Designing a minibinder against a Halolactibacillus acetyltransferase

A tyrosine stands at the end of a helix on this target, a broad aromatic ring with a leucine as its next neighbour. Around it lie glutamates, a histidine and a lysine, giving a mix of greasy and polar surface. The protein is an acetyltransferase from Halolactibacillus, and the sequence used here may be just one domain of it.

Target sequence: MERLKLVLPTPEYKAACLDYRKEFEQFNEVMHGTAGLSHVESFEAWLKDIQNSYLEEELTDDRVPATTYLAVTVDTHHLIGMVNIRHRLNDVLKTSGGHIGYSVRASERQRGYATEMLGLALKKCQSLHIPRVLVTCDQDNIASAKTIKNNHGQLDQAFMHEGTMIEHYWIDLTEEA

The binder is a miniprotein of 63 residues, built around three helices.

Starting binder sequence: MSEEIARKISEILGLAFDGEGKEAYDRLLELYRRLKPSLTPEEKAAFFMALMYINENYKIPPR

Co-folded model of the target and the binder:
């Protein structure tokens, strides 16, 4: 029985998203998988940008198409985490970002949610026809590595990137698990 | 949002509900491209929500 569902952001989640960001700021932590929520001038600007990110023709520069989800509890719609799925990789994403970025708020960690969220994100990757999914984490981030391995990630190699060793894990979706 | 645009989106989504998900996606995208210069932000969001809905529920990948 799944405890979480992935939903598209809507205006009704504004307060929850801003509270989520505040929690990361309170702990001086980086929000991964939020499509730039940390740097937007307003929630409305963020919402417009992530909606436009769905279609490549709406993008500029090196940006790739992406879909952003909120991970909420099925019973109470409590915001647990966020997921950003890039439909394809560019050079930067091949090195450090991968197909899937995600985060779980500090108050909800150590409850298995990250593993569940990544599993749900992989189902979305199947709908997006992404045959092999790259997920990365810093080498010293044992929790992220465990989350990826619990979702059948296979360590490929590690690269030095801007002073940090980054591990690359591949998850093959071309065959049914 | 324009009543006409809302009606057109709803009609096309009906095709997806009737099993024509690929046709619905293609029609929505074509309509969006044709109307894009005159769409309000609200109308543009409605198109994206409809396209995303079809992608997820009928496994029609974004172009």
């Amino acid at each position: 029985m799944e405890r979480l569902k992935l939903v598209l952001p809507t205006p009704e989640y504004k307060a929850a998203c801003l509270d989520y960001r505040k929690e990361f700021e309170q702990f001086n932590e980086v929000m991964h998988g939020t499509a730039g929520l940390s740097h937007v001038e307003s929630f409305e600007a963020w919402l417009k940008d992530i909606q436009n990110s769905y279609l490549e023709e709406e993008l500029t520069d090196d940006r790739v198409p992406a879909t952003t989800y909120l991970a909420v509890t099925v019973d109470t719609h409590h915001l647990i985490g966020m997921v950003n799925i890039r439909h394809r990789l560019n050079d930067v994403l091949k090195t450090s970002g991968g197909h899937i970025g995600y985060s779980v708020r500090a108050s909800e960690r150590q409850r298995g949610y990250a593993t569940e969220m990544l599993g749900l994100a992989l189902k979305k990757c199947q709908s997006l026809h992404i045959p092999r999914v790259l997920v990365t984490c810093d080498q010293d981030n044992i929790a992220s590595a465990k989350t990826i391995k619990n979702n059948h990630g296979q360590l490929d190699q590690a690269f030095m990137h801007e002073g940090t060793m980054i591990e690359h894990y591949w998850i093959d979706l071309t065959e049914e698990a | 949002m324009s009543e006409e645009i809302a009606r057109k989106i709803s009609e096309i989504l009906g095709l997806a509900f009737d099993g024509e998900g690929k046709e619905a996606y293609d029609r929505l995208l074509e309509l969006y491209r044709r109307l894009k210069p005159s769409l309000t932000p609200e109308e543009k969001a409605a198109f994206f929500m409809a396209l995303m809905y079809i992608n997820e529920n009928y496994k029609i990948p974004p172009r």

Every structure and outcome here comes from a computer prediction, and none from a laboratory measurement. The starting design has no reliably predicted placement on the target. Each mutant is made from, and compared with, the best design so far, called the parent sequence. Edits always refer to the binder.

Problem: F48L swaps a ring for a smaller branched side chain in the binder's third helix, and K59G removes a lysine side chain from the tail that follows. How does this mutant compare with the start?

Solution: It is a far better predicted binder and becomes the parent sequence. The complex now has a well-defined arrangement, in which Leu48 rests against the target's Gln51 and Leu55, and the backbone of Gly59 forms a hydrogen bond with the target's His129. Leucine may fit where a rigid ring does not, and glycine may let the tail bend toward the histidine. Since the edits arrive together, neither can claim the gain alone.

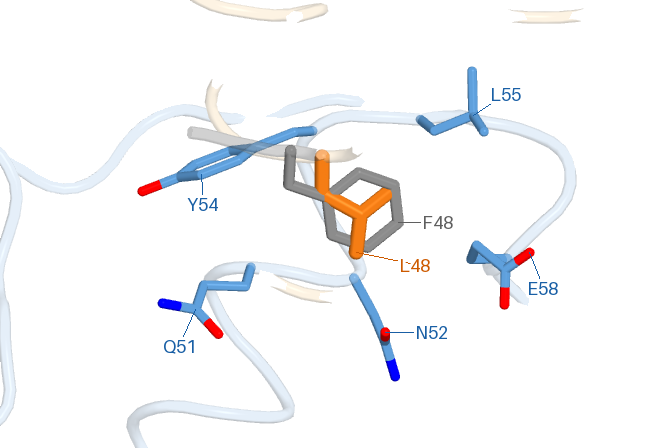
F48L beside the target's Gln51, Tyr54 and Leu55, with the old side chain in gray, the new one in orange and target residues in blue. Only one of the repeated predictions is pictured each time, with dashes for its possible hydrogen bonds; the text follows the consensus of the predictions, so the two can differ.

Problem: L51N puts an amide in place of a leucine of similar size in the third helix. What follows?

Solution: Predicted binding is far poorer, and the edit is dropped. The binder's Leu51 lies against the target's Leu55, whereas with Asn51 the binder has no dependable placement at all. An amide needs hydrogen-bond partners, which a leucine side chain cannot supply, so the likely cause is a spoiled hydrophobic contact. Asparagine is also less at home in a helix.

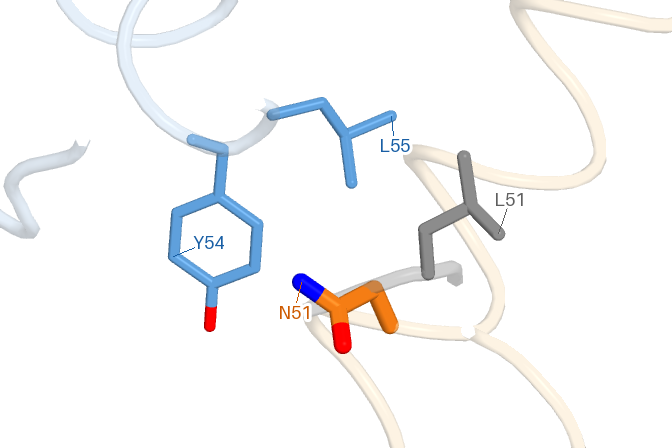
L51N with the target's Tyr54 and Leu55.

Problem: Near the end of the second helix, K36Y trades a positive charge for an aromatic ring. Does the trade pay?

Solution: No, this mutant is a far poorer predicted binder. In the parent sequence, Lys36 makes a salt bridge, a pairing of opposite charges, with the target's Glu58. With tyrosine, the prediction no longer settles on a clear complex. A neutral ring cannot balance a carboxylate, which suggests that this pairing helps fix the binder in place.

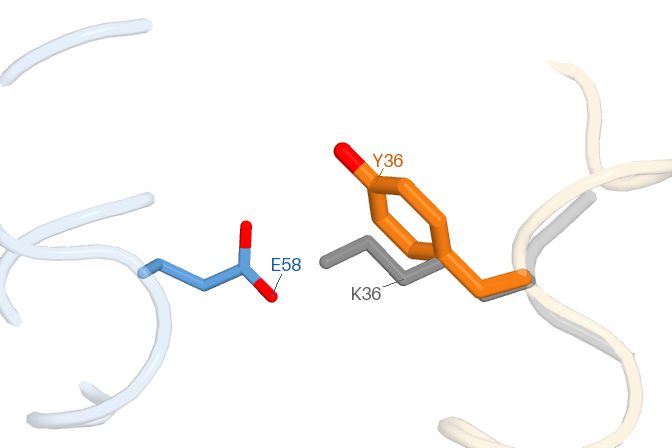
K36Y near the target's Glu58, with the mutant laid onto the earlier design's pose.

Problem: N55R lengthens a side chain late in the third helix and gives it a positive charge. What is the effect?

Solution: The result is a better predicted binder, and Arg55 joins the parent sequence. The binder's Asn55 only grazes the target's Ser127 and Leu128, while arginine forms a hydrogen bond with the target's His87. Reach is the probable advantage, since a long, flexible chain can carry hydrogen-bond donors to partners that a short amide misses.

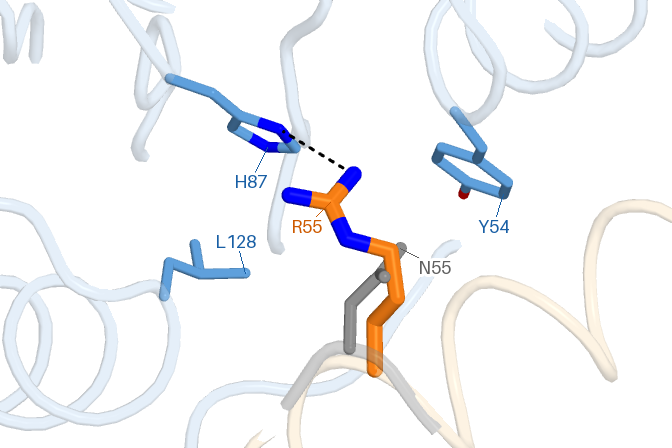
N55R among the target's Tyr54, His87 and Leu128.

Problem: What happens when L48S puts a small polar residue in the third helix while I60F adds a ring to the tail?

Solution: The pair makes a far poorer predicted binder, and neither edit is kept. Beforehand, Leu48 covers the target's Gln51 and Leu55, and Ile60 just brushes the target's His129. Afterwards, the binder's position is uncertain. Serine is probably too small and polar to replace the leucine, but the phenylalanine could also be responsible.

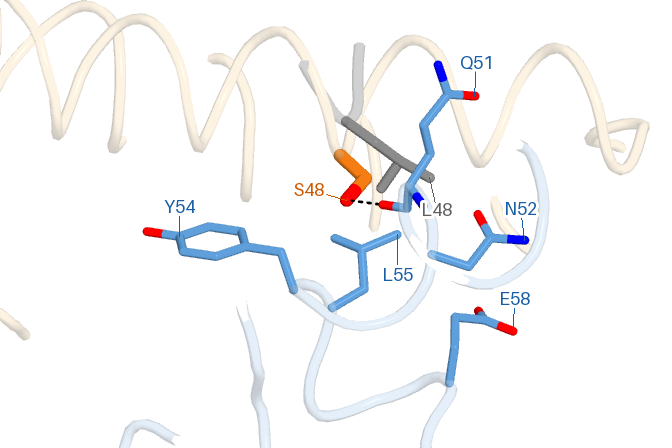
L48S with the target's Gln51, Tyr54 and Leu55.

Problem: M49S shortens one side chain of the third helix, and R55Y makes another aromatic. How does the combination fare?

Solution: It is far poorer as a predicted binder, so the parent sequence stands. There, Met49 nestles against the target's Leu8 and Tyr54, and Arg55 bonds to the target's His87. The mutant yields no trustworthy arrangement. Serine offers little of methionine's greasy surface, and tyrosine lacks arginine's charge and flexibility, so either change could do harm.

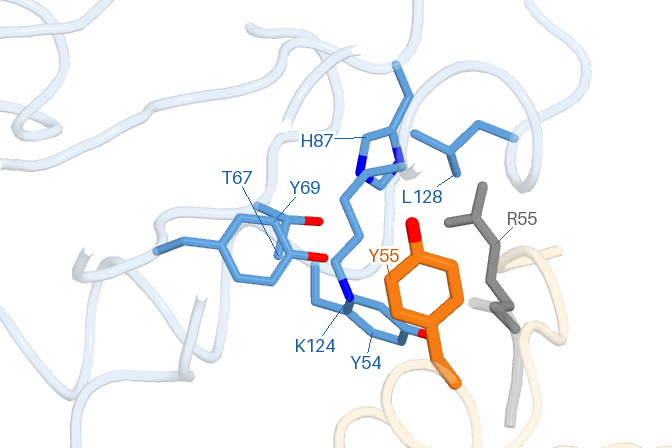
R55Y near the target's Tyr54, Thr67, His87 and Leu128.

Problem: R33I replaces a long charged residue of the second helix with a branched hydrophobic one. Which does the prediction prefer?

Solution: It prefers arginine, as the mutant is a poorer predicted binder. Arg33 both lies along the target's Glu57 and forms a salt bridge with it, while Ile33 makes no lasting contact with the target. The binder's terminal Arg63 picks up a salt bridge to the same glutamate. That substitute evidently falls short, perhaps because a chain end holds a charge less firmly than a helix does.

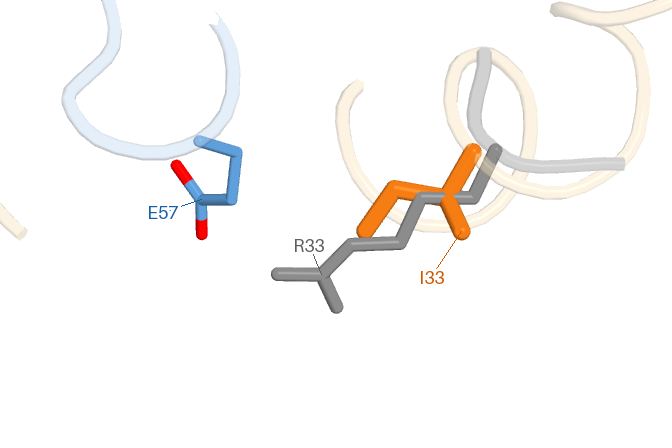
R33I beside the target's Glu57.

Problem: M52A cuts a methionine of the third helix down to a methyl group. What does this do?

Solution: It gives a better predicted binder, and Ala52 is carried forward. Met52 touches the target's Tyr54, Thr67 and His87, whereas alanine keeps only Tyr54. Its neighbours also change partners. The binder's Arg55 gives up its bond to His87 and settles against the target's Leu128. The binder's Glu56 loses its packing against the target's Tyr69 and its salt bridge with the target's Lys124, and instead packs against and hydrogen-bonds to Thr67.

A reasonable inference is that methionine crowds this spot, and that removing it lets the helix seat differently. A side chain that touches more of the target does not necessarily serve the whole interface.

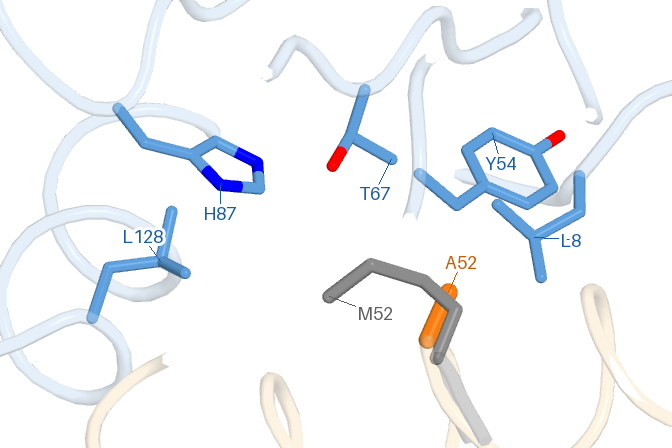
M52A with the target's Tyr54, Thr67 and His87.

Problem: N57Q keeps an amide near the end of the third helix but extends it by one carbon. Does so small a change matter?

Solution: It does, leaving a poorer predicted binder that is set aside. Asn57 hydrogen-bonds to the target's Lys124, but Gln57 finds no stable partner. The binder's Glu56 leaves the target's Thr67 to form a salt bridge with that lysine. Farther away, the binder's Met49 loses the target's Thr10, and its Leu51 gains contact with the target's Leu55. The amide apparently has to sit at the right distance, and losing its bond seems to disturb much of the helix.

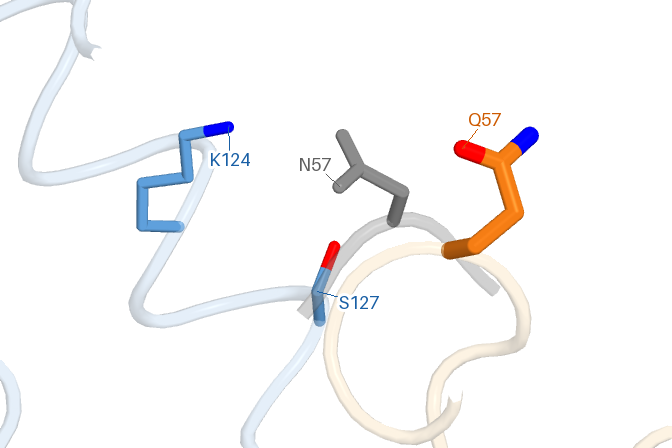
N57Q near the target's Lys124 and Ser127.

Problem: L15M exchanges hydrophobic residues in the first helix, and E30R reverses a charge in the second. What do they do together?

Solution: Predicted binding stays about the same, and the parent sequence is retained. Neither position is in regular contact with the target, before or after. Even a charge reversal can pass unnoticed when it has no partner across the interface.

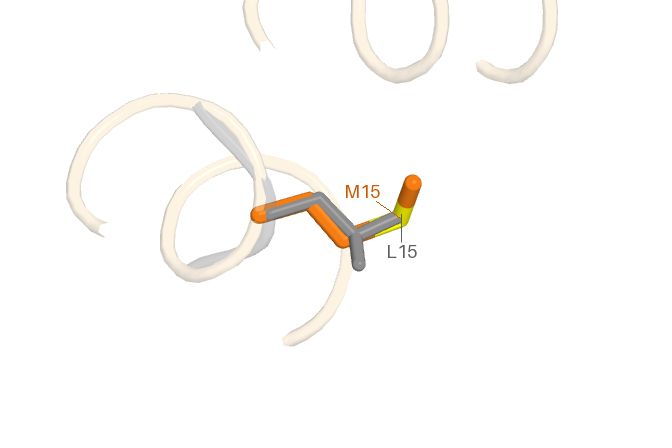
L15M, with no target residue close enough to be drawn.

Problem: What if L15M in the first helix is combined with N57Q in the third?

Solution: This mutant is a poorer predicted binder and is not kept. Met15 stays clear of the target, and Gln57 again lacks the hydrogen bond to the target's Lys124. As before, the binder's Glu56 moves from the target's Thr67 to that lysine, and Met49 loses the target's Thr10. Since N57Q does this alone, it is the likely cause, with no sign of rescue by the methionine.

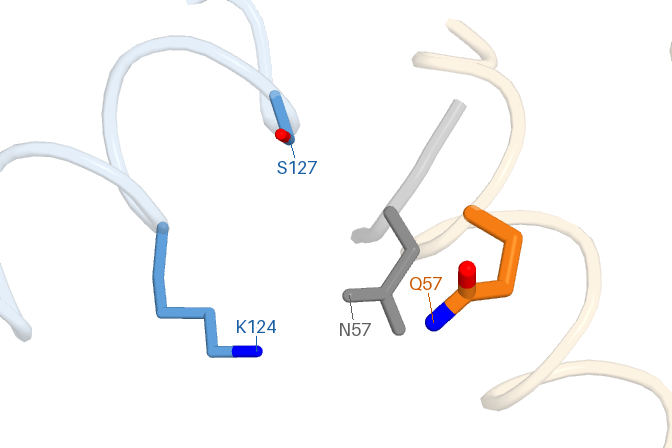
N57Q, here made along with L15M, beside the target's Lys124 and Ser127.

Problem: How does E30R, the charge reversal in the second helix, behave by itself?

Solution: The prediction is essentially unchanged, so Glu30 stays. Neither glutamate nor arginine engages the target from this position. This makes it unlikely that the earlier pairing with L15M hid a large gain behind a large loss.

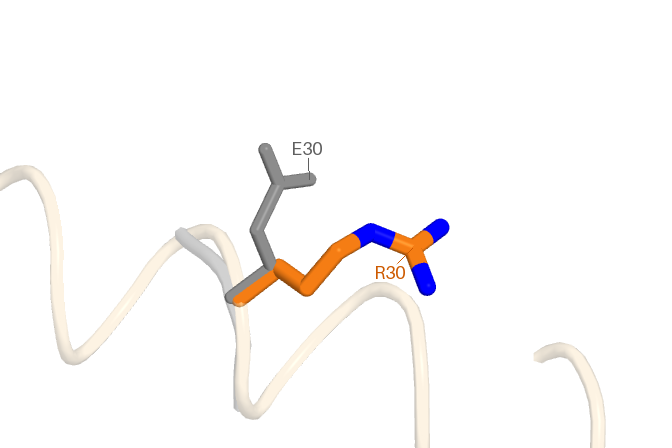
E30R, with no target residue near enough to appear.

Problem: R55Y now places a ring in the third helix as a single edit, in a parent sequence that carries Ala52. What is the outcome?

Solution: A far poorer predicted binder results, and arginine remains. In this parent sequence, Arg55 donates a hydrogen bond to the backbone of the target's Tyr54 and leans on the target's Leu128. Tyr55 looks well connected too, bonding to the target's Thr67 and packing against His87 and Leu128. However, the backbone bond is gone, and the binder's Glu56 loses Thr67 and pairs with the target's Lys124. The binder's Met49 also trades the target's Thr10 for Tyr54.

The ring may take over the place beside Thr67 that Glu56 needs, although the contacts alone do not explain so large a drop.

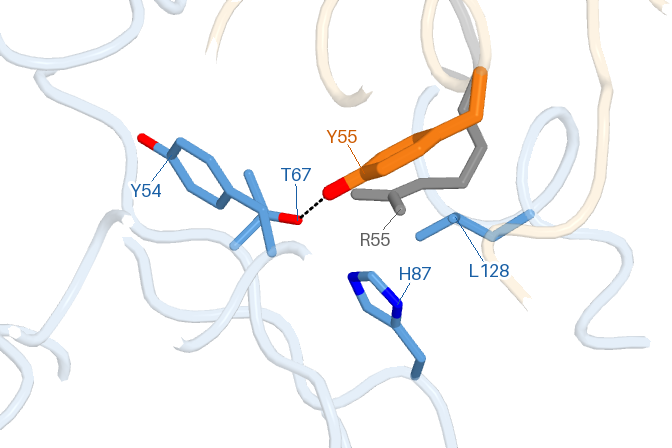
R55Y with the target's Tyr54, Thr67, His87 and Leu128.

Problem: E20K reverses a charge in the loop after the first helix, and L31A trims a leucine in the second helix. Does anything change?

Solution: Hardly, for the two designs are comparable predicted binders, and the edits are not adopted. Both positions lack persistent contact with the target in either form. Trimming a leucine could affect the binder's own stability, which this comparison does not settle.

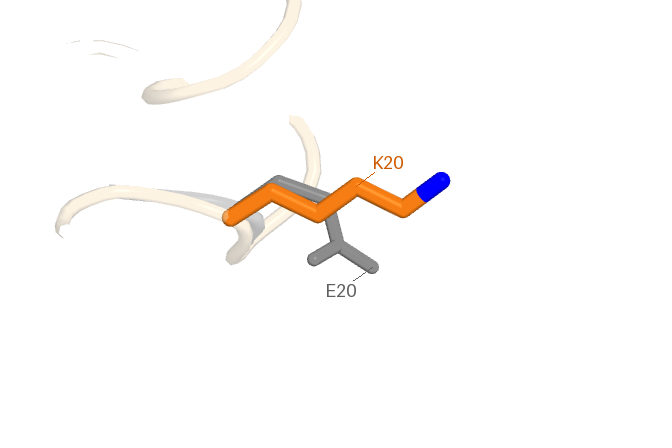
E20K, with no target residue within drawing range.

Problem: In the tail, P61L replaces a rigid proline with leucine. How does the mutant compare?

Solution: It is a poorer predicted binder, so proline is kept. Pro61 only skims the target's His129, while Leu61 packs against it, so the contacts do not account for the decline. One possibility is that proline, whose ring restricts the backbone, holds the tail in a useful shape.

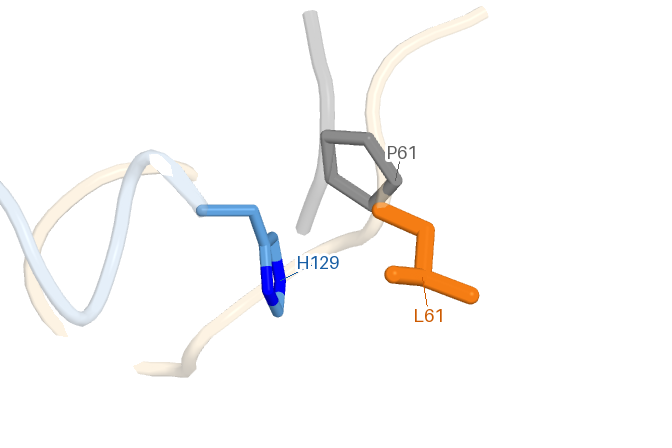
P61L next to the target's His129.

Problem: E56Q removes a negative charge from the third helix while keeping nearly the same shape. Is shape enough?

Solution: Apparently not, since predicted binding is poorer, and Glu56 stays. Glutamate hydrogen-bonds to the target's Thr67 and Tyr69 and packs against Thr67 and Leu128. Glutamine keeps the bond to Tyr69, along with a backbone bond to the target's Ser127, but now lies against the target's Tyr69 and Lys124. The binder's Asn57 also loses its bond to that lysine. A carboxylate accepts hydrogen bonds at both oxygens, which probably suits the neighbouring threonine and tyrosine hydroxyls better than an amide does.

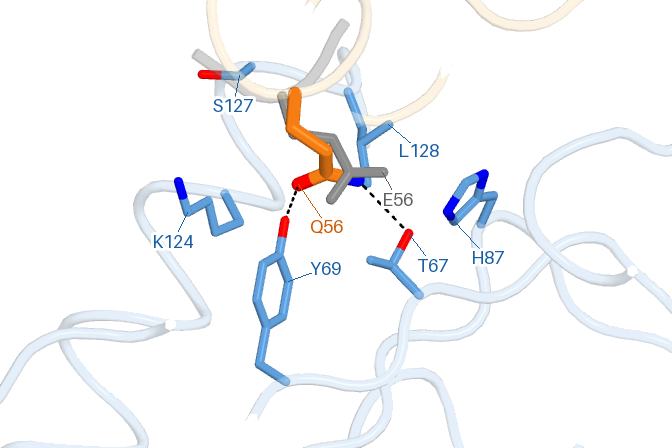
E56Q among the target's Thr67, Tyr69, Lys124, Ser127 and Leu128.

Problem: N57L keeps roughly the size of the asparagine in the third helix but makes it hydrophobic. What follows?

Solution: The mutant comes out as a poorer predicted binder and is discarded. Leucine cannot accept the hydrogen bond from the target's Lys124 and finds no other firm contact. The binder's Glu56 again turns to that lysine, packing against it and the target's Tyr69 while losing its bond to Thr67. The binder's Met49 and Arg55 lose their packing against the target's Thr10 and Leu128, respectively. Taken with the glutamine result, this suggests that the position needs both asparagine's length and its polarity.

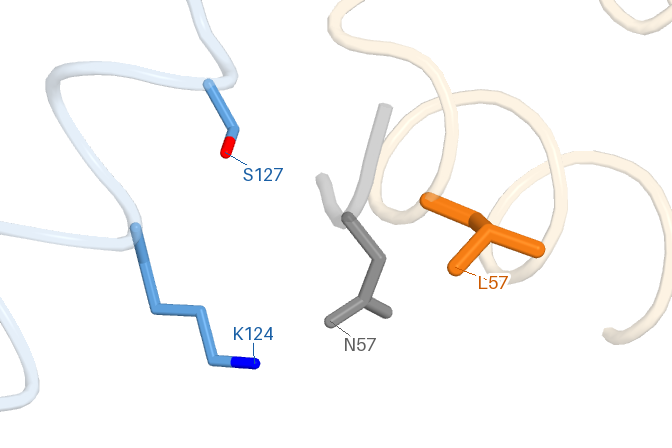
N57L near the target's Lys124 and Ser127.

Problem: F17K turns a ring in the first helix into a charged chain, alongside L31A in the second helix. What is the effect?

Solution: The mutant is about level with the parent sequence as a predicted binder and does not replace it. Neither the old nor the new side chains keep up any contact with the target, which probably explains why such marked chemical changes make so little difference.

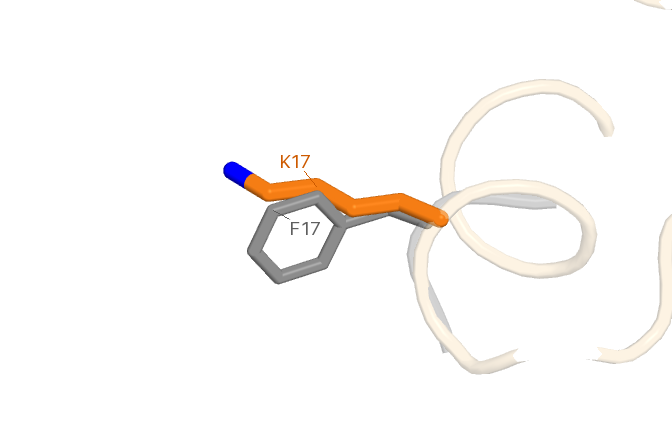
F17K, with no target residue close enough to be shown.

The best design overall carries F48L, M52A, N55R and K59G. It is a far better predicted binder than the start, and its interface is predicted with confidence.

Final binder sequence: MSEEIARKISEILGLAFDGEGKEAYDRLLELYRRLKPSLTPEEKAAFLMALAYIRENYGIPPR

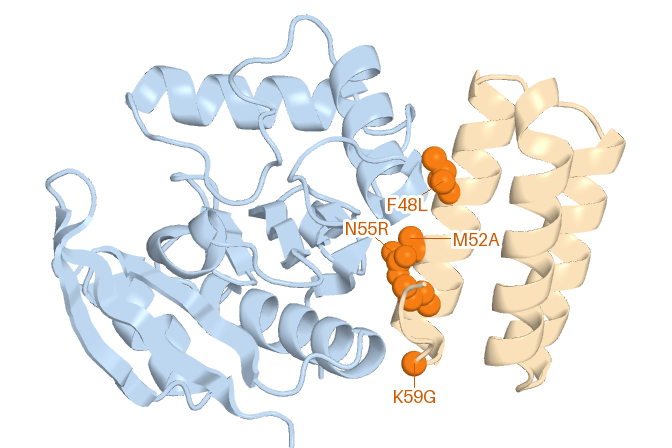
The whole final complex, with the target in pale blue, the binder in pale orange and the side chains that differ from the start as orange spheres.

For this target, the predictions favor an interface carried by the binder's second and third helices. Hydrophobic side chains cover the target's Leu55 and its surroundings: the binder's Leu29, Tyr32 and Leu48 lie against that leucine, and Met49 against the target's Leu8, Thr10 and Gln51. Leucine is also preferred at binder position 51, although it makes no steady contact in the final model. Facing the target's Tyr54, position 52 does better with alanine than with methionine.

At the acidic edge, the predictions favor positive charge, with the binder's Arg33 meeting the target's Glu57, and Lys36 and Lys44 meeting Glu58, which also accepts a hydrogen bond from Tyr32. At the end of the third helix, they favor a long hydrogen-bond donor, Arg55, for the backbone of the target's Tyr54; a carboxylate, Glu56, for the target's Thr67 and Tyr69; and a short amide, Asn57, for the target's Lys124.

They disfavor polar replacements in the hydrophobic patch, uncharged ones at binder positions 33, 36 and 56, tyrosine at 55, a longer or greasy side chain at 57, and leucine in place of Pro61. The edits tried at binder positions 15, 17, 20, 30 and 31, away from the interface, offer no predicted gain.